Interviewer: A phenylalanine sits among threonines and alanines on a helical face of our target, a bacterial rubrerythrin diiron-binding domain-containing protein.

The target sequence is: MDGKEVLYMLAEHEKVIGDFYRALSRCFPDRRQFWERIADEEYVHRDAVLSLLEPLENGAIRFTGRFNKTAITTSLNFVKARTAAAEAGTIQQAEAFATAASIEASLLERMGFDAFAGDADELQRVKDKLLRETRLHHTMIVTEKDRANMK

The starting minibinder, 67 residues long, is: DDRAEIRSLLRYLEAQIETLVDYVEEAIENGEFNDDNLDSFIEQVDDALDRMFQIIRRIIRRLRRLR

Structure prediction before any mutation:
Amino acid sequence: MDGKEVLYMLAEHEKVIGDFYRALSRCFPDRRQFWERIADEEYVHRDAVLSLLEPLENGAIRFTGRFNKTAITTSLNFVKARTAAAEAGTIQQAEAFATAASIEASLLERMGFDAFAGDADELQRVKDKLLRETRLHHTMIVTEKDRANMK
Amino acid sequence: DDRAEIRSLLRYLEAQIETLVDYVEEAIENGEFNDDNLDSFIEQVDDALDRMFQIIRRIIRRLRRLR
């Protein structure tokens, strides 16, 4: 895969995660705003990843060759299947929280952006934004799960 | 809770198996192997298997916590 293909796949991954959270907002109307906010922020993450296309094309950043395609493909398949379950009404709230927490934890494991290198401010800004906001999403999801368990 | 975590882990394991099967099937059907790309292919399969075992260990740990 070349660097542009990797960027598109990473952006698609963010978009697919946003779609899952959007589906959860429809499944669980008592938490509509909670899931909608997180979904919207994933779409912002998609756009942030795509903003790296220009510095990649102009050489300000480069593809390092480090990318685990099968790990990302697995996550895409998993999230799409969970989205289909949410749309079919077959996902329970406890499973939805467990799934969401797992997604954000997996993103944190991959947030190093080892696939790209360079001194461009755009790369560091995107890395920092994604890391900070993914940590926040994980905390928000775990906190909301604990609240749901308490009634 | 542990049941919800086990369900989520099982769904992730399903996705992992599907991805690995598709990856190996593509290689069998269309792969042109030399020494270098065969080693890389095997490394990818080995990595995917390691991820599956980690998921299985997490499932077993959660199962031991059920009453």

How do they meet?

Designer: The binder's first helix lies across that phenylalanine, target F78, while its second helix reaches target N68, T70 and A71. Every structure and binding outcome here is computed rather than measured. Each round mutates the best design so far, which we call the template.

Interviewer: What happens in the first round, with E5K+R51T?

Designer: The pair underperforms badly in silico. In the template, binder E5 on the first helix rests against target A98, and binder R51 on the second hydrogen-bonds to target T70 and touches A71. One mutation reverses a charge and the other shortens a long side chain, but the variant cannot be placed reliably, and either could be responsible.

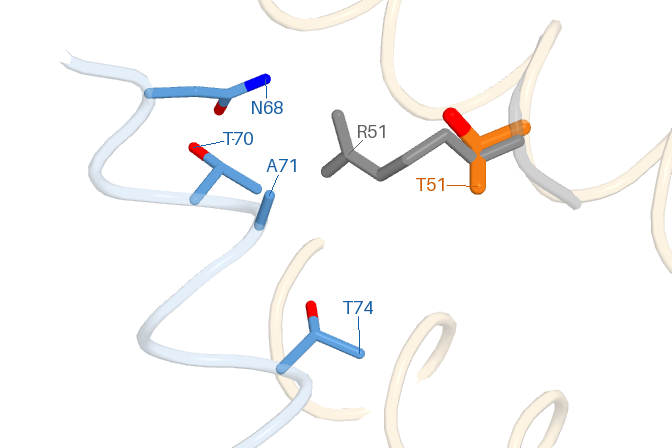
R51T near target N68, T70, A71 and T74, with the old side chain gray, the new one orange and target residues blue. Each close-up shows one of several predicted models, with close polar atoms joined by dashes; some don't hold up in repeat predictions, and the text doesn't count them.

Interviewer: What about R7L+Y12I?

Designer: It is predicted to diminish binding sharply. On the binder's first helix, R7 lies against target E95, and Y12 against target T74 and F78. Smaller aliphatic side chains may not cover those surfaces, though there is no dependable model of the new complex to show it.

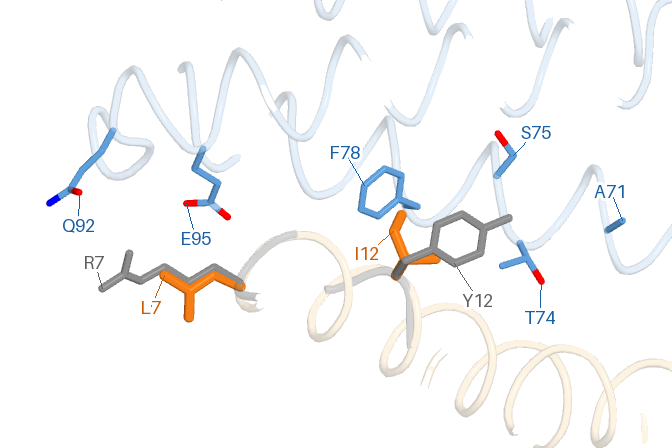
R7L+Y12I overlaid on the template's pose, with target T74, F78 and E95.

Interviewer: And Y12L alone?

Designer: That falls far below the template in silico, with no trustworthy binding position. Here the loss belongs to binder position 12. Leucine is hydrophobic too, so I infer that target T74 and F78 favor something more, perhaps tyrosine's reach or its flat ring.

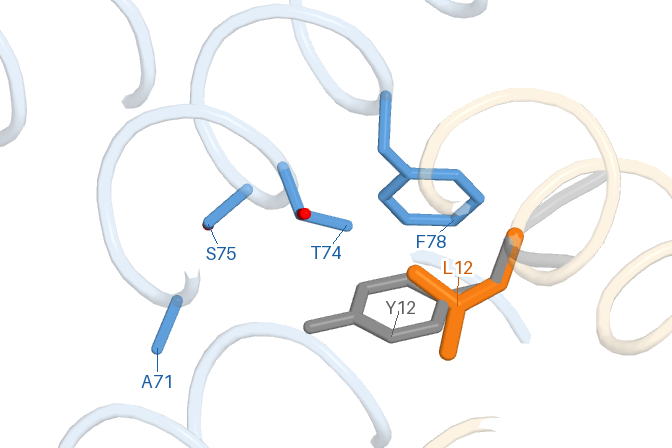
Y12L overlaid on the template's pose, with target A71, T74, S75 and F78.

Interviewer: How does E5K+Y12D fare?

Designer: Predicted binding drops steeply, and the placement is uncertain. Aspartate puts a short, charged group where the binder's ring met target F78, which probably suits that nonpolar surface poorly. The charge reversal beside target A98 may also contribute.

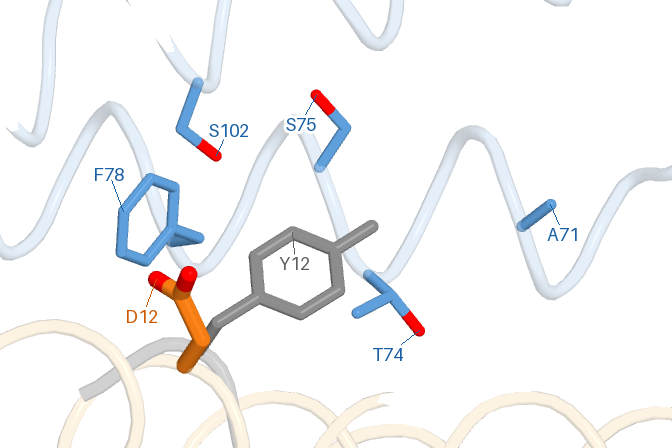
Y12D superimposed on the template's pose, with target T74, F78 and S102.

Interviewer: What does A4S+D47E do?

Designer: It underperforms by a wide margin in silico. Binder residue 4 still touches target A94, and residue 47, on the second helix, still hydrogen-bonds to target N68. Elsewhere, binder S8 loses its hydrogen bond to target T99. That might reflect a shifted helix, but the contacts hardly explain so large a loss.

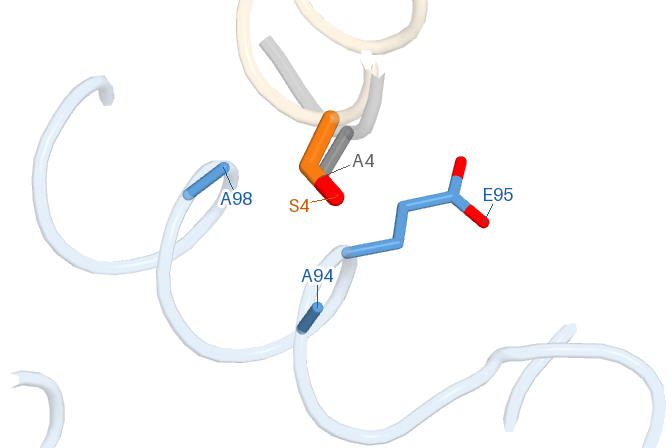
A4S beside target A94, E95 and A98.

Interviewer: And R11A?

Designer: Predicted binding is about level, so the template stays. Binder R11, on the first helix, lies against target F78 and R82, bringing positive charges together. Alanine touches both without the charge. Relief from repulsion may offset the smaller surface, or the long side chain may simply add little.

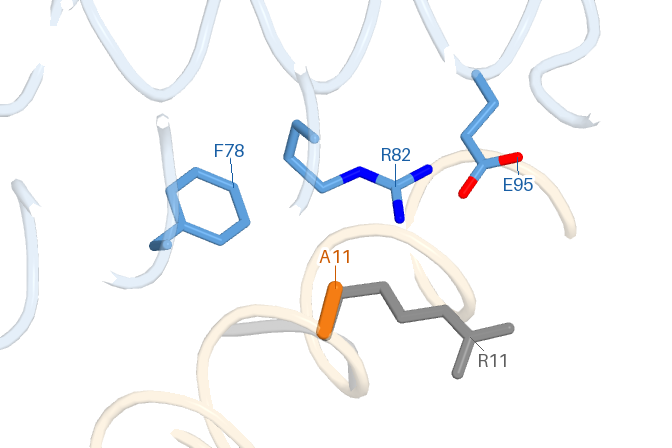
R11A beside target F78, R82 and E95.

Interviewer: What comes of Y12I+D47E?

Designer: Binding is predicted to diminish greatly. With no reliable arrangement of the chains, the fate of the binder's hydrogen bond to target N68 is unknown. Losing the ring beside target F78 is a plausible cause, given Y12L, but D47E also appears in another poorly performing pair.

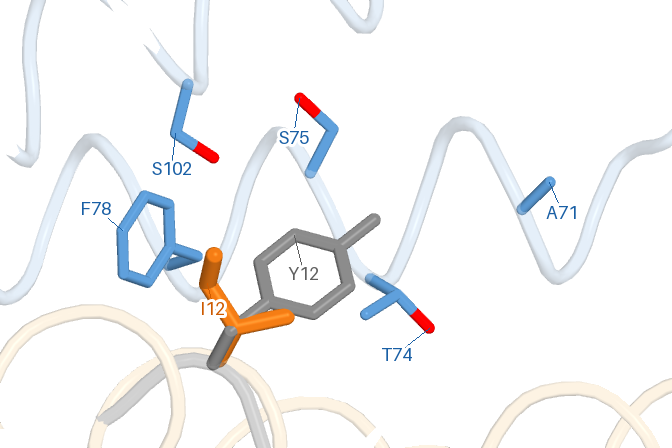
Y12I laid over the template's pose, with target T74, S75, F78 and S102.

Interviewer: How about S8V?

Designer: It outperforms the template in silico and is carried forward. Serine on the binder's first helix hydrogen-bonds to target T99; valine gives that up and nestles against target F78, A98 and T99. Their ring and methyl groups offer a nonpolar niche, where a small branched side chain seems worth more than a hydrogen bond that water could also supply.

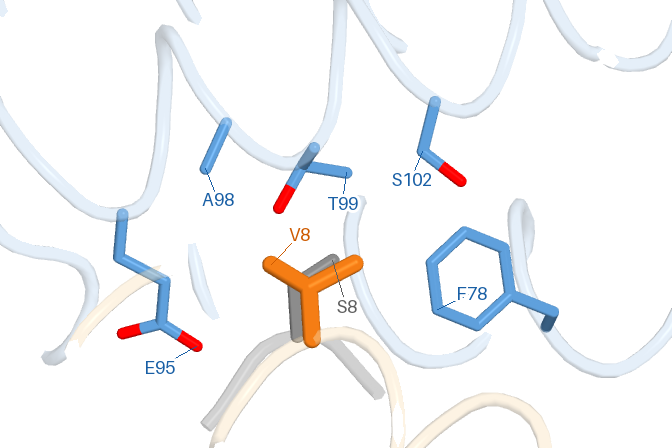
S8V among target F78, A98 and T99.

Interviewer: With V8 in place, what does R11E+Q44E give?

Designer: It underperforms in silico and is set aside. Binder E11 keeps the old contacts and replaces repulsion with a salt bridge to target R82. On the second helix, binder E44 retains glutamine's hydrogen bond to target T70, bonds to its backbone too, and presses against N68 and T70. Binder A4 also gains contact with target E95. These changes look favorable and leave the loss unexplained.

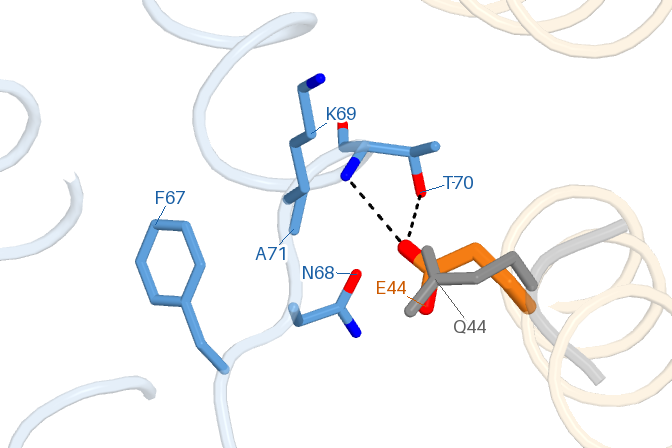
Q44E beside target N68, K69 and T70.

Interviewer: And Y12I+A48Y?

Designer: This pair is predicted to weaken binding severely, and no convincing complex emerges. Binder A48, on the second helix, only grazes target T70, so tyrosine might crowd that spot. The simultaneous loss of binder Y12 from target T74 and F78 prevents a separate verdict.

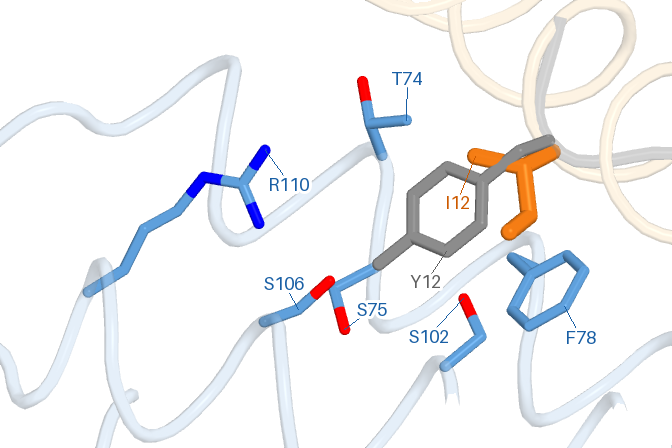
Y12I overlaid on the template's pose, with target T74, F78, S102 and S106.

Interviewer: Where does E5D+Q44H land?

Designer: Far behind the template in silico. Binder residue 5 only skims target A98 before and after, whereas histidine at 44 loses the hydrogen bond to target T70 and finds no lasting partner. That points toward position 44, without isolating it.

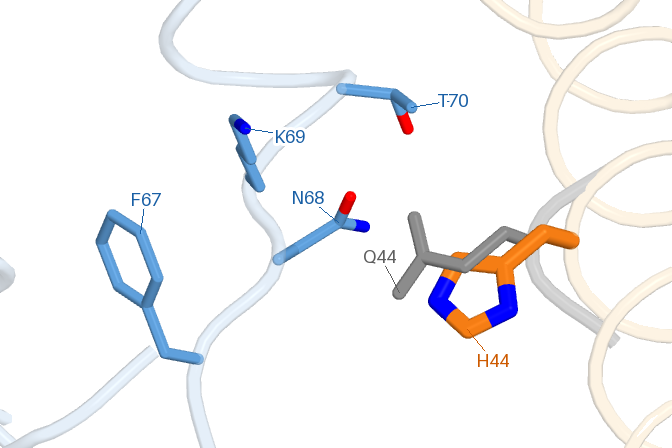
Q44H with target F67, N68, K69 and T70.

Interviewer: What about Y12R?

Designer: It is predicted to diminish binding. Arginine keeps contact with target F78, leaves T74, and reaches S102, hydrogen-bonding to its side chain and backbone. Its length and flat tip may partly mimic tyrosine, but the new bonds apparently do not replace a ring spanning target T74 and F78.

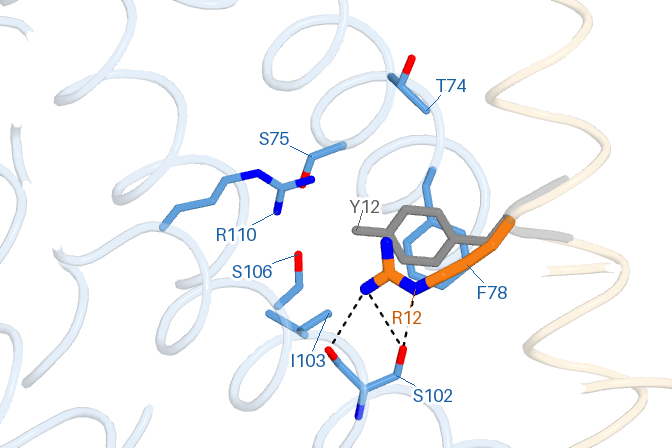
Y12R with target T74, F78 and S102.

Interviewer: How does Q16S+T19V do?

Designer: Together they are predicted to boost binding, and both join the template. On the first helix, binder Q16 hydrogen-bonds to target T74, which serine merely brushes. Binder V19 keeps threonine's contacts with target T70, T73 and T74 but loses its hydrogen bonds to T74 and N77. Binder A15 also parts from target N77, and binder Q44 loses its bond to target T70. Perhaps these threonines favor nonpolar contact with their methyl groups, though neither mutation can take the credit alone.

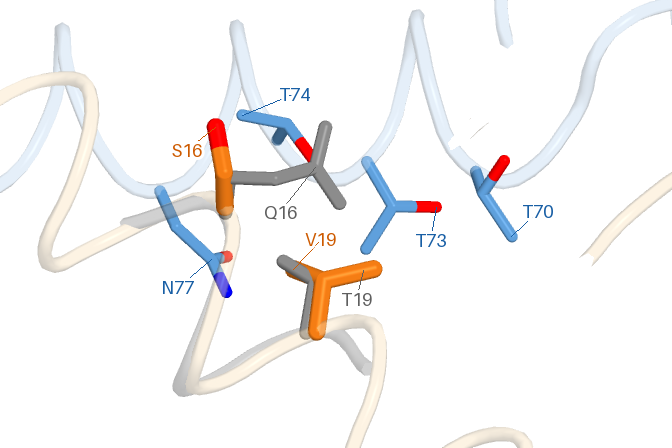
Q16S+T19V beside target T70, T73, T74 and N77.

Interviewer: What happens with D1L+E18W?

Designer: The variant underperforms heavily in silico. Binder D1, in the terminal loop, is only lightly in touch with target A94, as is first-helix E18 with target N77. Both mutations exchange an acid for hydrophobic bulk at the rim, but without a credible placement the cause stays open.

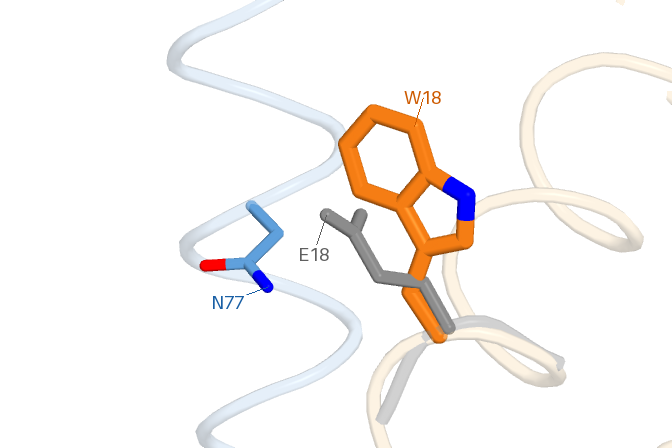
E18W superimposed on the template's pose, with target N77.

Interviewer: And V19L+R51D?

Designer: Expected binding falls a long way. Binder L19 keeps target T70 and T73 but loses T74. Binder D51 just grazes target T70, giving up arginine's hydrogen bonds to N68 and T70 and its contact with A71. Binder Y23 also leaves target T70, while binder A15 regains target N77. Leucine may fit poorly, aspartate may be too short, or both.

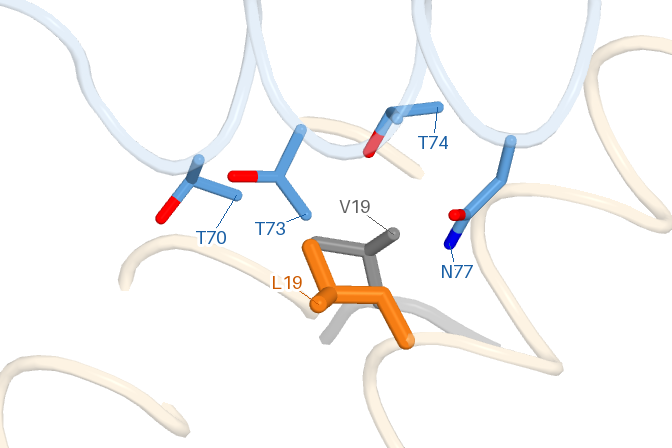
V19L beside target T70, T73, T74 and N77.

Interviewer: What does E18N change?

Designer: It roughly matches the template in silico and is not kept. Glutamate's faint contact with target N77 disappears with asparagine, suggesting that it contributes little.

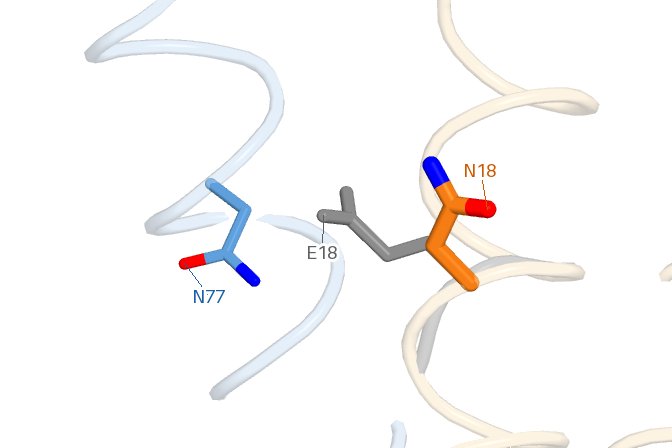
E18N with target N77.

Interviewer: How about A15T+Q44E?

Designer: This outperforms in silico and becomes the template. On the first helix, binder A15 touches target F78, and threonine extends that contact to T74 and N77. Binder Q44 by now only brushes the target, whereas E44 settles against target N68 and T70, hydrogen-bonding to the T70 side chain and the backbone of K69 and T70. A carboxylate suits the exposed amide groups at the start of a helix. Still, Q44E underperforms when paired with R11E, so its own contribution is uncertain.

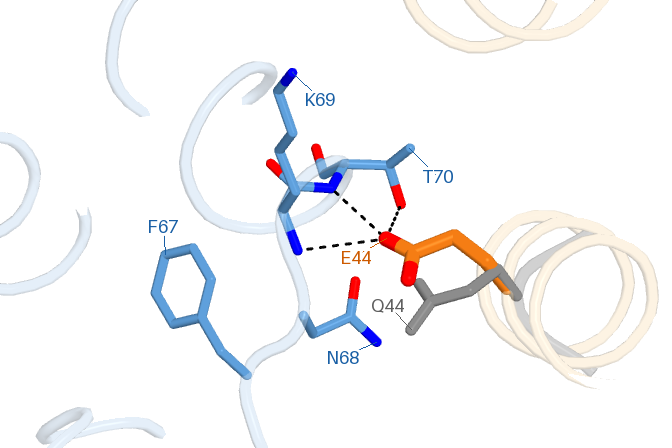
Q44E with target F67, N68, K69 and T70.

Interviewer: And E44F+F53G?

Designer: Binding is predicted to diminish, so the template stands. Binder F44 still lies against target N68 and T70 but cannot make glutamate's hydrogen bonds, and binder R51 loses its hold on target N68, T70 and A71. Binder position 53 makes no sustained contact either way, though glycine there could loosen the second helix.

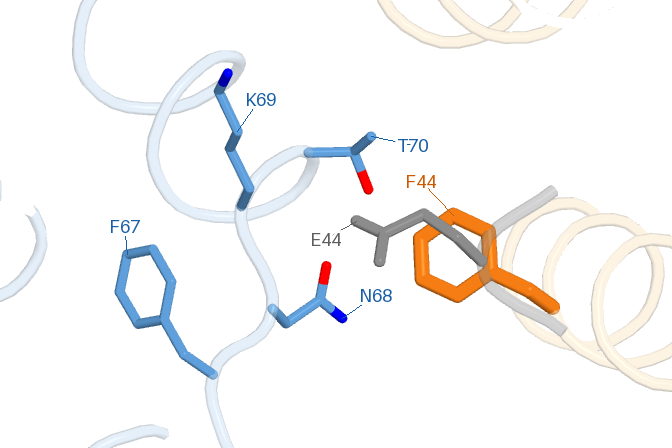
E44F with target F67, N68, K69 and T70.

Interviewer: Which design comes out best overall?

Designer: The one carrying S8V+A15T+Q16S+T19V+Q44E. It far outperforms the starting design in silico, and its interface is predicted with confidence.

Its sequence is: DDRAEIRVLLRYLETSIEVLVDYVEEAIENGEFNDDNLDSFIEEVDDALDRMFQIIRRIIRRLRRLR

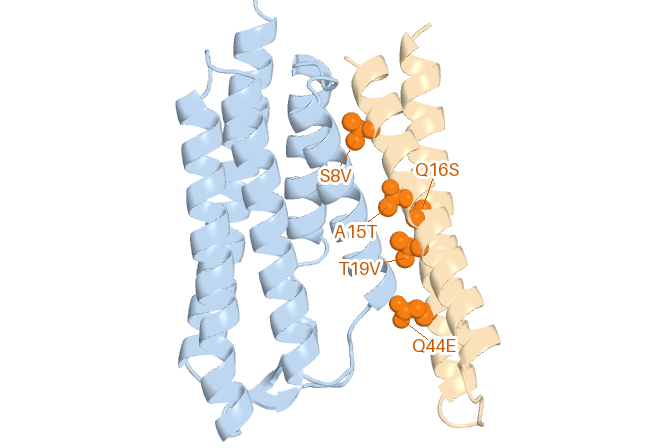
The whole final complex, with the target pale blue, the binder pale orange and side chains that differ from the start as orange spheres.

Interviewer: So what does this target want from a binder?

Designer: The predictions favor a first helix that surrounds target F78 and follows the neighboring threonines. Binder Y12 spans target T74 and F78, and every variant replacing it does worse. Compact branched side chains flank it: V8 in the niche at target F78, A98 and T99, T15 beside target T74, N77 and F78, and V19 against target T70, T73 and T74, accompanied by a small S16. Of those gains, only valine at 8 is isolated. Binder A4 and Y23 touch target A94 and T70 at either end, while position 11 tolerates alanine and 18 tolerates asparagine.

On the second helix, the favored design is polar, with E44 accepting backbone hydrogen bonds from target K69 and T70, and a long R51 reaching target N68 and T70.

The predictions discourage replacing binder Y12 and, on evidence from paired mutations, putting rings at 44, short side chains at 51 or hydrophobic bulk at the rim. They also caution against pursuing hydrogen bonds or salt bridges for their own sake: along the first helix, they mostly favor a close nonpolar fit.